Binder design against restriction endonuclease subunit S

The starting design is a 67-residue minibinder of four helices, set against restriction endonuclease subunit S from Mesomycoplasma ovipneumoniae, or possibly one domain of that protein. Every structure and binding outcome here is computed rather than measured.

Target: MSKNSNIPEIRIKGFNPTWVKKRLGDALKHEQSWKYIESSTKYFNHGIPVLTPGKTFVLGYAKDTKNIKKASENSPIILFDDFTTQSRFINFNFKVRSSVLKLLINKNPKDNLHFHYLILQKIKHDVRHHVLHWLPLFVNFTFFQPDWSELQKISRLLKLLKTWLIKLEKKSTC

Starting design: MSKKDEKALKKLNAFMEEKGIDTERSARIISQIFKNAEENGWDVGDILAALAKDPDVRAMAEFLLQQ

In silico complex, binder last:
């Protein structure tokens, strides 16, 4: 195929034609979570949320504000369970319970972490293989990445289309 | 939703009428694309490729990008 491998099969005018092929390991870096472990198993109804990416997202709250992982809408974190491959997108301050949890962020701070979170969710795997550390295998996954400007255009386009659908449904009831 | 976005949607409806793009058919296609994306874990590239398959939906998307 003598085609531009930097451009997915997108035939919508108005997008920059160059998307970059990347490996997930070239897009993300990880931090160990041991510094952010809440040592107490007594939880409260307020304070710093203690998280797991599993079935129970918030285990409870801790009052100790030492050793929190700071996160925000502008500086989000992917919480990744290296054993189960479950993950969550976090945009608030938190603590964790287990060192098996990895904290993923963009290597390039100008990239969009939520886009990479969606890419992470696409990876198909068979947990029956009982791999102890999935992250080393996940880093080889490849994908096409739009630049920031293109991603903003895409995000706005999709928002507009979803809003248009909602307005059509509401007009039938008003 | 911003005033810019609201104006864009009003212009989209006018554009669709001018081009003879059927609203109900286009809504069904777009709704199914979003449903498929959620069910299958599509990224934005997959969604864009699906939007581009139907000429009317593609024209709507291209119009909105100009707004």

The binder gathers around a target helix whose exposed side chains include L157, L158, L160, L161, W164 and L165. Binder helices 1 and 2 surround W164, while helices 3 and 4 cover the earlier leucines and reach the target's N-terminal loop. At the edges, binder D5 forms salt bridges with target R156 and K159, and binder D43 and D46 with target K122. Each step edits the binder and is compared with the working design, the best so far.

1. Is the variant with D22→S and T23→K predicted to hold the target more tightly? Result: Seemingly not; its grip stays similar. Binder position 22, in a loop, makes no lasting contact as either residue. On helix 2, K23 lies against target W164 and L168 as threonine did, probably because lysine's hydrocarbon stem can serve the same purpose. The starting design stays.

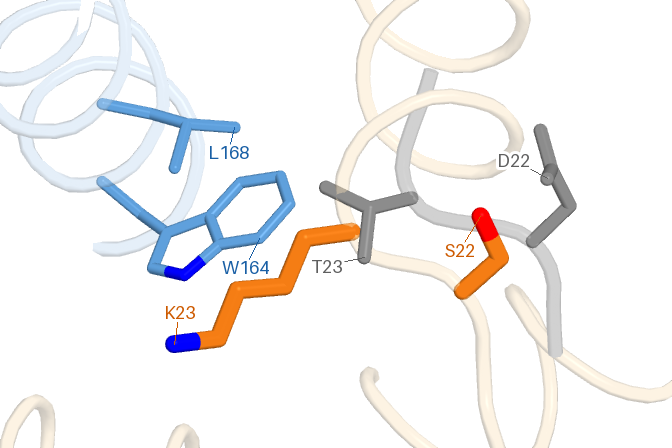
T23→K and D22→S near target W164 and L168, with old side chains gray, new ones orange and target residues blue. Only one of the repeated predictions is pictured each time, with dashes for its possible hydrogen bonds; the text goes by what most predictions agree on, which may be fewer bonds.

2. Are E62→N and L64→G, both on helix 4, a predicted improvement or a regression? Result: Neither; the variant performs on par. Binder E62 touched target I12 and K13 and hydrogen-bonded to the K13 backbone, and asparagine keeps none of this. Glycine gives up most of binder L64's contact with target L157, L160 and L161. The contacts do not explain why these losses cost so little. Neither edit is kept.

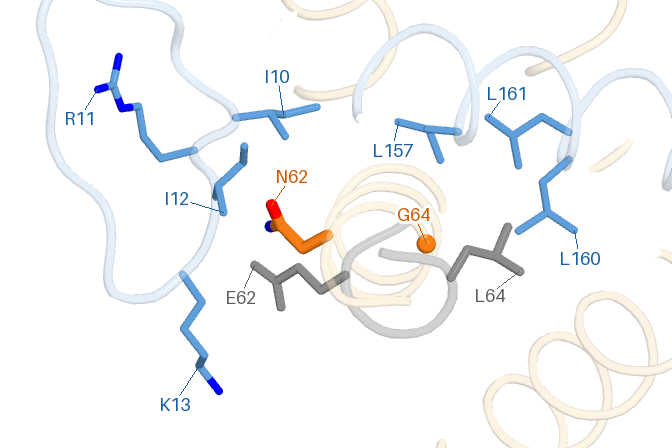
E62→N and L64→G with target I12, K13, L157, L160 and L161.

3. How does predicted binding shift, if at all, with G41→S and Q66→N? Result: It shifts upward. In the loop before helix 3, binder G41 grazed target K122, whereas serine grazes L118 and Q121. On helix 4, binder Q66 had no stable partner, but the shorter N66 hydrogen-bonds to the backbone of target K13. That bond may help, though the edits cannot be credited separately. Both enter the working design.

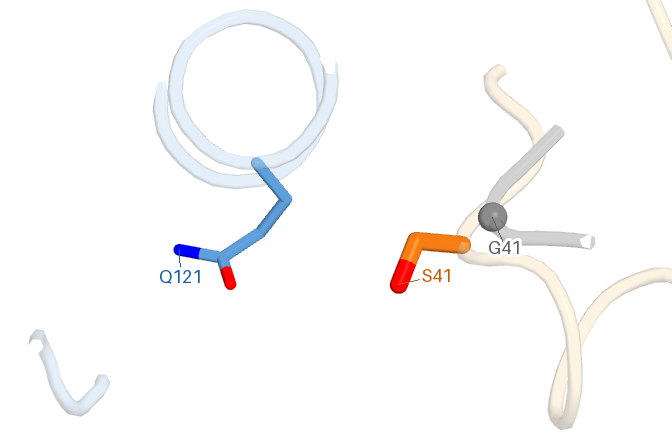
G41→S beside target Q121.

4. Do I47→F and M60→A reduce predicted binding? Result: No, binding holds. On binder helix 3, phenylalanine meets target L158 just as isoleucine did, so there appears to be room for a ring. On helix 4, alanine cannot reach target W164 as methionine could. Several other binder residues surround that tryptophan, which may make this contact dispensable. The working design is unchanged.

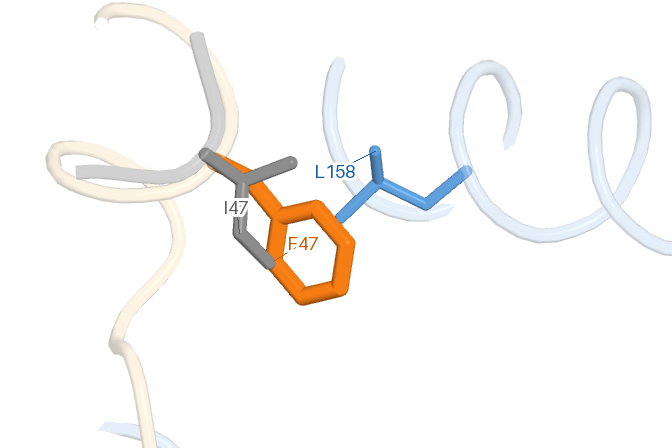
I47→F beside target L158.

5. Would a colleague be right that L48→A and A61→G weaken predicted binding? Result: Yes, the variant is expected to bind more poorly. On helix 3, binder L48 touched target I10 and I154; alanine touches F15 and I154 with much less side chain. On helix 4, binder A61 rested against target L157, which glycine only skims. Less buried nonpolar surface and a more flexible helix are plausible causes. Both edits are dropped.

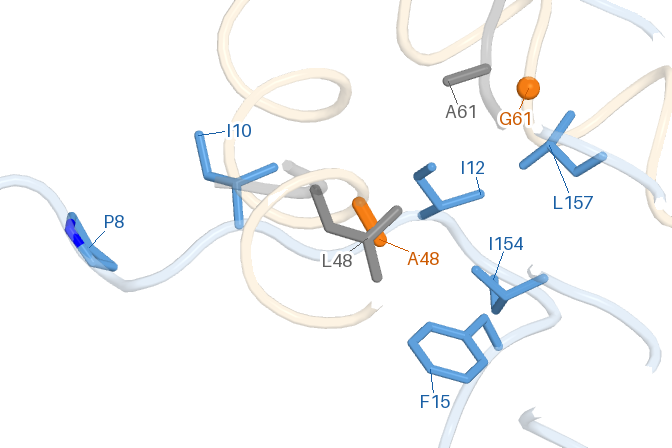
L48→A and A61→G among target I10, I12, F15, I154 and L157.

6. Should we expect a tighter hold with D46→E and E62→W? Result: Seemingly not; the grip loosens. On binder helix 3, E46 preserves the salt bridge to target K122, but aspartate's hydrogen bond to target S2 becomes a simple contact. Binder E62 now only brushes target I10, and tryptophan merely brushes I10, R11 and K13. The lost bond or a large ring with nowhere to bury itself could be responsible. Neither edit stays.

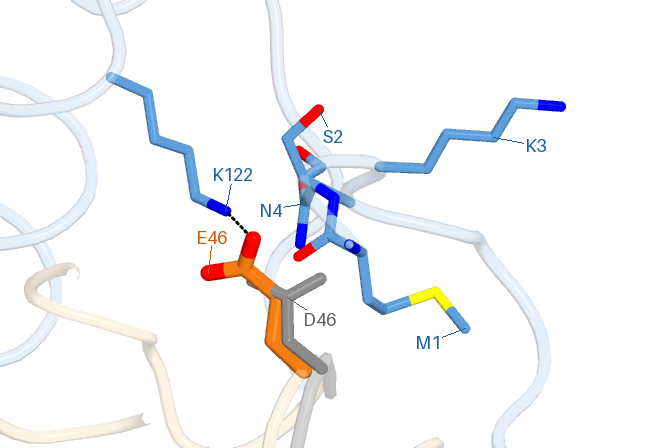
D46→E with target S2, K122 and nearby N-terminal residues.

7. Do M1→I and L12→M make for a predicted improvement or a regression? Result: A regression. The binder's N-terminal methionine spanned target T163 and K167, while the shorter, branched isoleucine reaches only T163. On helix 1, binder M12 still meets target W164, though it may fit less snugly than leucine. Either change could matter, and both are discarded.

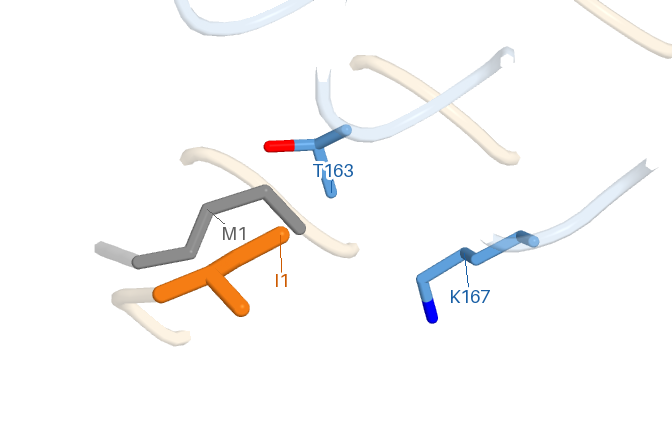
Binder M1→I beside target T163 and K167.

8. Which way, if any, does modelled binding move with M16→A and D43→T? Result: It moves downward. Shortening binder M16, on helix 1, removes its contact with target W164. In the loop, binder D43 touched target F115 and paired with K122; threonine still touches K122 but has no charge for a salt bridge. The variant loses both a nonpolar contact and an ion pair, so the cause is ambiguous. It is set aside.

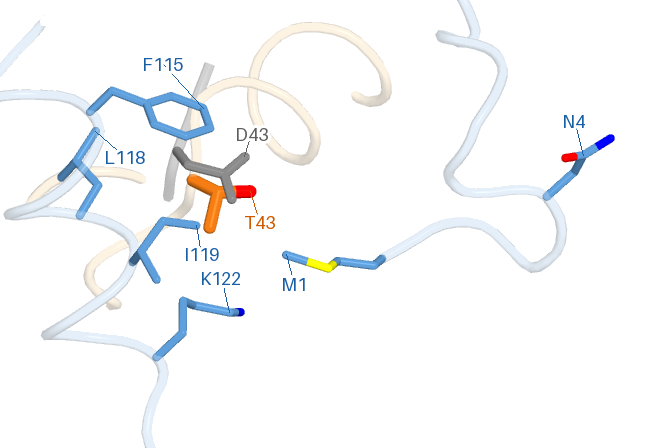
D43→T with target F115, L118, I119 and K122.

9. Is binding predicted to fall with F34→W and A61→V? Result: No, it holds. On helix 2, binder F34 lay across target L158, L161, K162 and L165, and the bulkier tryptophan retains only L158. On helix 4, valine keeps alanine's contact with target L157 and adds I12. A gain at one site may offset a loss at the other, or both may be tolerated. The working design stands.

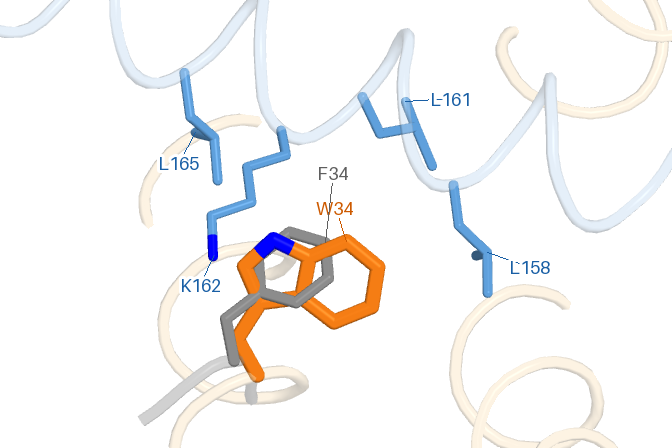
F34→W with target L158, L161, K162 and L165.

10. Is it true that the variant with A27→I and S31→A is predicted to bind more poorly? Result: No, it is predicted to bind more strongly. Both positions are on binder helix 2. A27 touched only target W164, while isoleucine extends to L165 and L168, even as binder T23 draws away from W164 and L168. A31 keeps serine's contact with target L165 without placing a hydroxyl beside it, and alanine also favors a helix. The pair probably suits this greasy patch better, and both are carried forward.

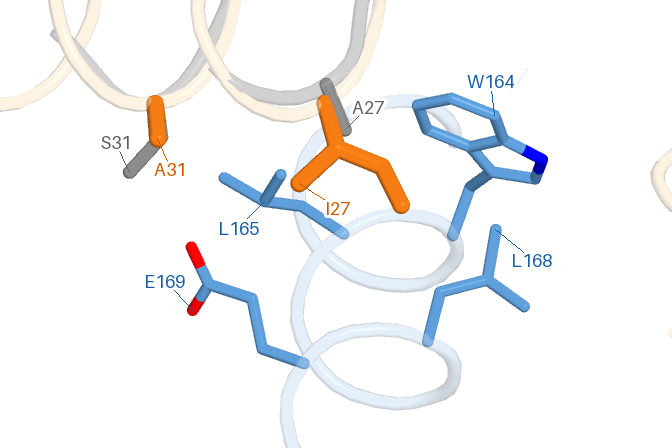
A27→I and S31→A with target W164, L165, L168 and E169.

11. Do F34→M and D46→E tighten the modelled grip? Result: Seemingly not; it stays similar. Methionine at binder position 34 keeps target L161 and K162 but lets go of L158. Binder E46 pairs with target K122 just as aspartate does. Glutamate is tolerated here, which points suspicion toward W62 in step 6, although the working design has changed since then. Neither edit is adopted.

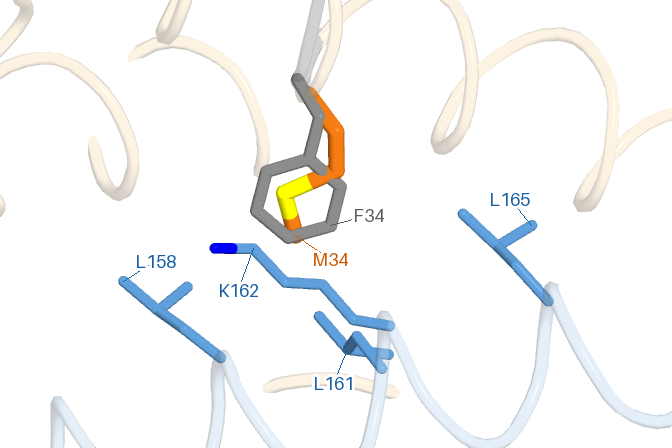
F34→M with target L158, L161, K162 and L165.

12. In predicted binding, are L12→V and L65→E an improvement or a regression? Result: A regression. The shorter valine at binder position 12 hardly reaches target W164. On helix 4, binder L65 nestled between target I10, R11 and I12 on one side and K153, I154 and L157 on the other; glutamate leaves them all and touches F15. Burying a charge among those nonpolar groups would be costly, though valine may share the blame. Both leucines remain.

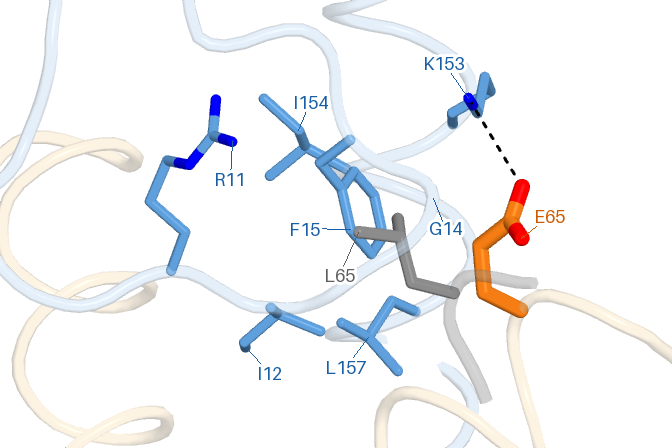
L65→E with target R11, I12, F15, K153, I154 and L157.

13. What shift in binding, if any, is predicted for D43→E and L51→Y? Result: A downward one. Binder D43 touched target I119 and formed a salt bridge with K122. Glutamate has the same charge, yet lies against L118 and I119 without that bridge, suggesting that length matters too. On helix 3, tyrosine keeps binder L51's contact with target L161 and adds L158, but binder F34 loses L158, perhaps through crowding. The edits are not kept.

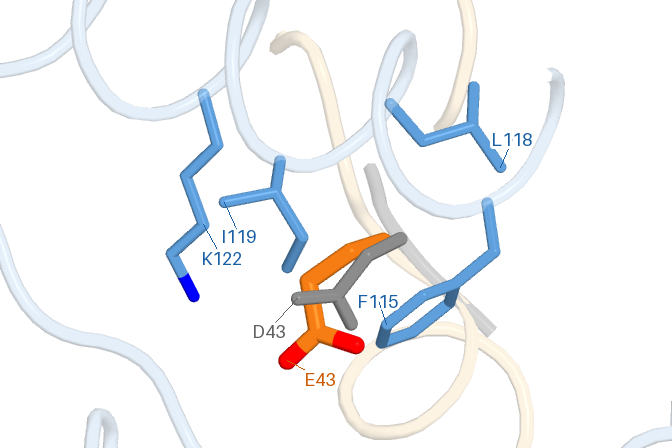
D43→E with target F115, L118, I119 and K122.

14. Do I27→M and K53→L lower computed binding? Result: Yes, they lower it. Binder M27 reaches the same target residues as isoleucine: W164, L165 and L168. On helix 3, binder K53 grazed target M1, and leucine finds no lasting partner. The contacts explain little here, though methionine's flexibility or an exposed leucine might carry a cost. The working design keeps I27 and K53.

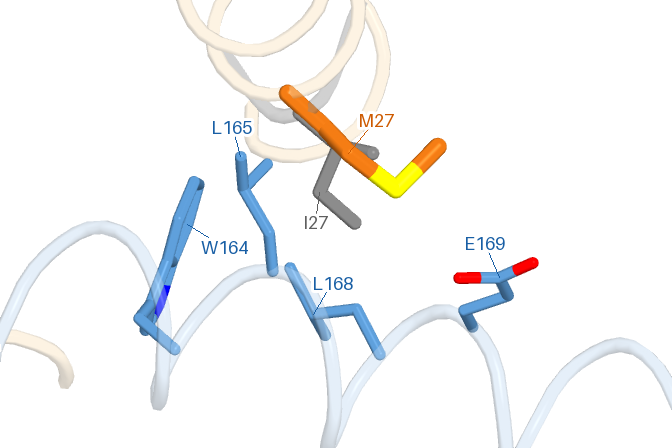
I27→M with target W164, L165, L168 and E169.

15. Suppose a colleague expects S26→G and W42→Y to weaken binding; does the prediction agree? Result: No, modelled binding is stronger. Binder position 26, on helix 2, only skims target W164 before and after. In the loop, binder Y42 rests against target M1 as tryptophan did. Elsewhere, binder I30 regains contact with target L161, while binder V44 loses I154 and L158. The smaller residues may let the binder settle differently, but the contacts give no clear reason for the gain. Both edits join the working design.

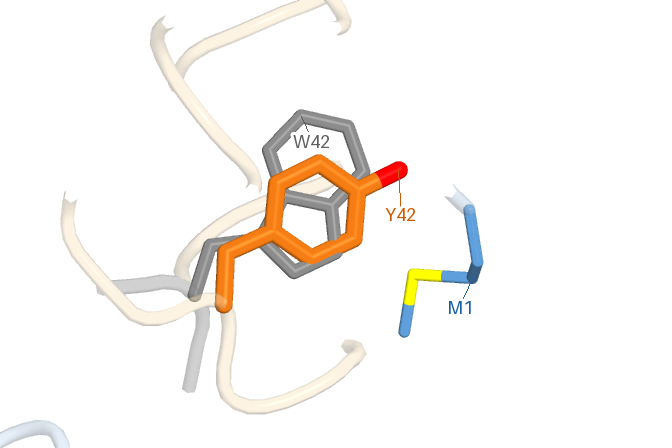
Binder W42→Y beside target M1.

16. Is a firmer hold predicted with K4→E and T23→I? Result: Seemingly not; the grip stays similar. On helix 1, binder K4 sits against target R156, positive beside positive. Glutamate removes that pairing but only grazes the arginine, forming no salt bridge. Binder position 23 remains at the fringe of target W164 and L168 even as isoleucine. Nothing is carried forward.

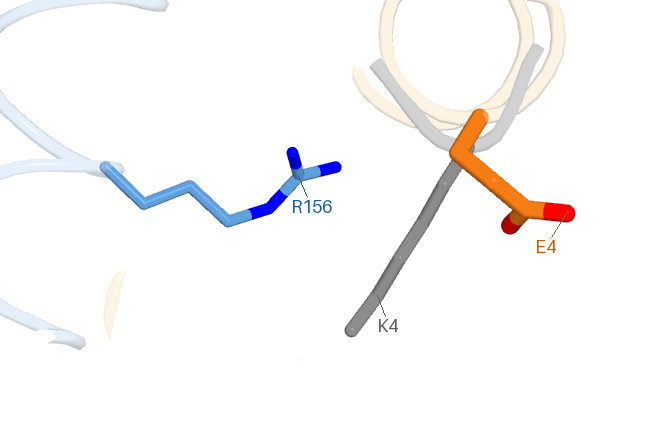
Binder K4→E beside target R156.

17. Are K10→E and T23→I a predicted improvement or a regression? Result: Neither; the variant is on par. Binder position 10, on helix 1, has no consistent target contact with either charge. Binder I23 again only brushes target W164 and L168, so its added nonpolar surface probably goes unused. The working design stays.

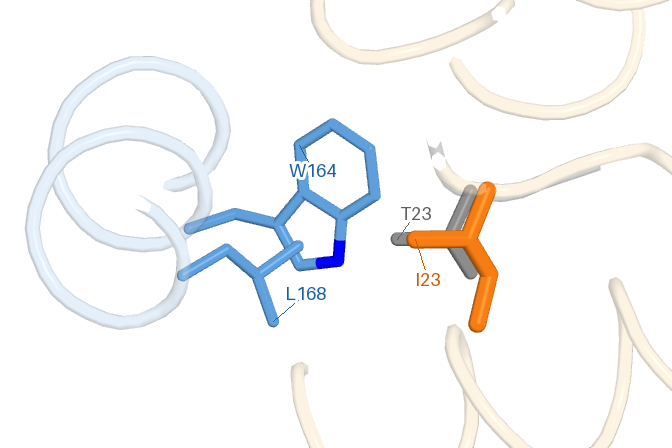
T23→I near target W164 and L168.

The best design overall is the one from step 15, carrying S26→G, A27→I, S31→A, G41→S, W42→Y and Q66→N. It is predicted to bind far better than the start, and its interface is modelled with confidence, although the N66 hydrogen bond from step 3 is no longer evident.

Final design: MSKKDEKALKKLNAFMEEKGIDTERGIRIIAQIFKNAEENSYDVGDILAALAKDPDVRAMAEFLLNQ

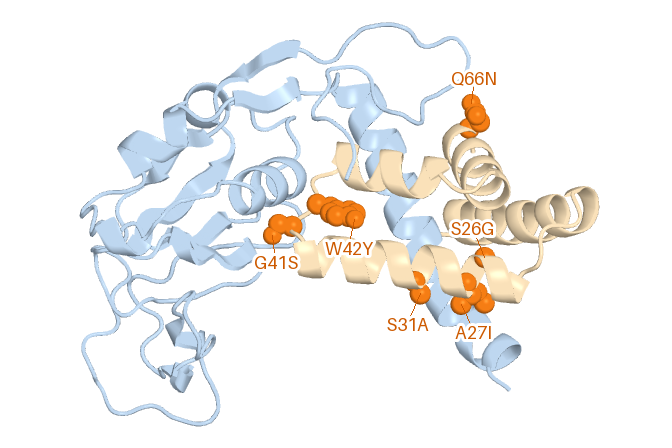
The final complex, with the target pale blue, the binder pale orange and side chains that differ from the start as orange spheres.

What does this target want from a binder? The predictions favor nonpolar cover along its helix from I154 to L168. Binder L9, L12, M16, I27 and I30 surround target W164, and binder N13 hydrogen-bonds to it. Isoleucine at binder position 27 with alanine at 31 suits the patch at target L165 and L168. Binder F34, I47, L48, L51 and L64 continue the cover, and L65 fills the junction with the target's N-terminal loop. Binder positions 34 and 47 accept other large hydrophobic residues.

At the rim, the predictions favor aspartate at binder position 43 and either acid at 46, facing target K122, and they retain binder D5 against target R156 and K159. Binder S41 and Y42 in the loop and G26 on helix 2 belong to favored pairs, for less clear reasons. Edits at binder positions 4, 10, 22 and 23 make little predicted difference.

Because the edits came in pairs, the cautions are provisional. The predictions weigh against shrinking binder L12, M16 or L48, putting a charge at 65, replacing D43, and introducing bulky rings at 51 or 62.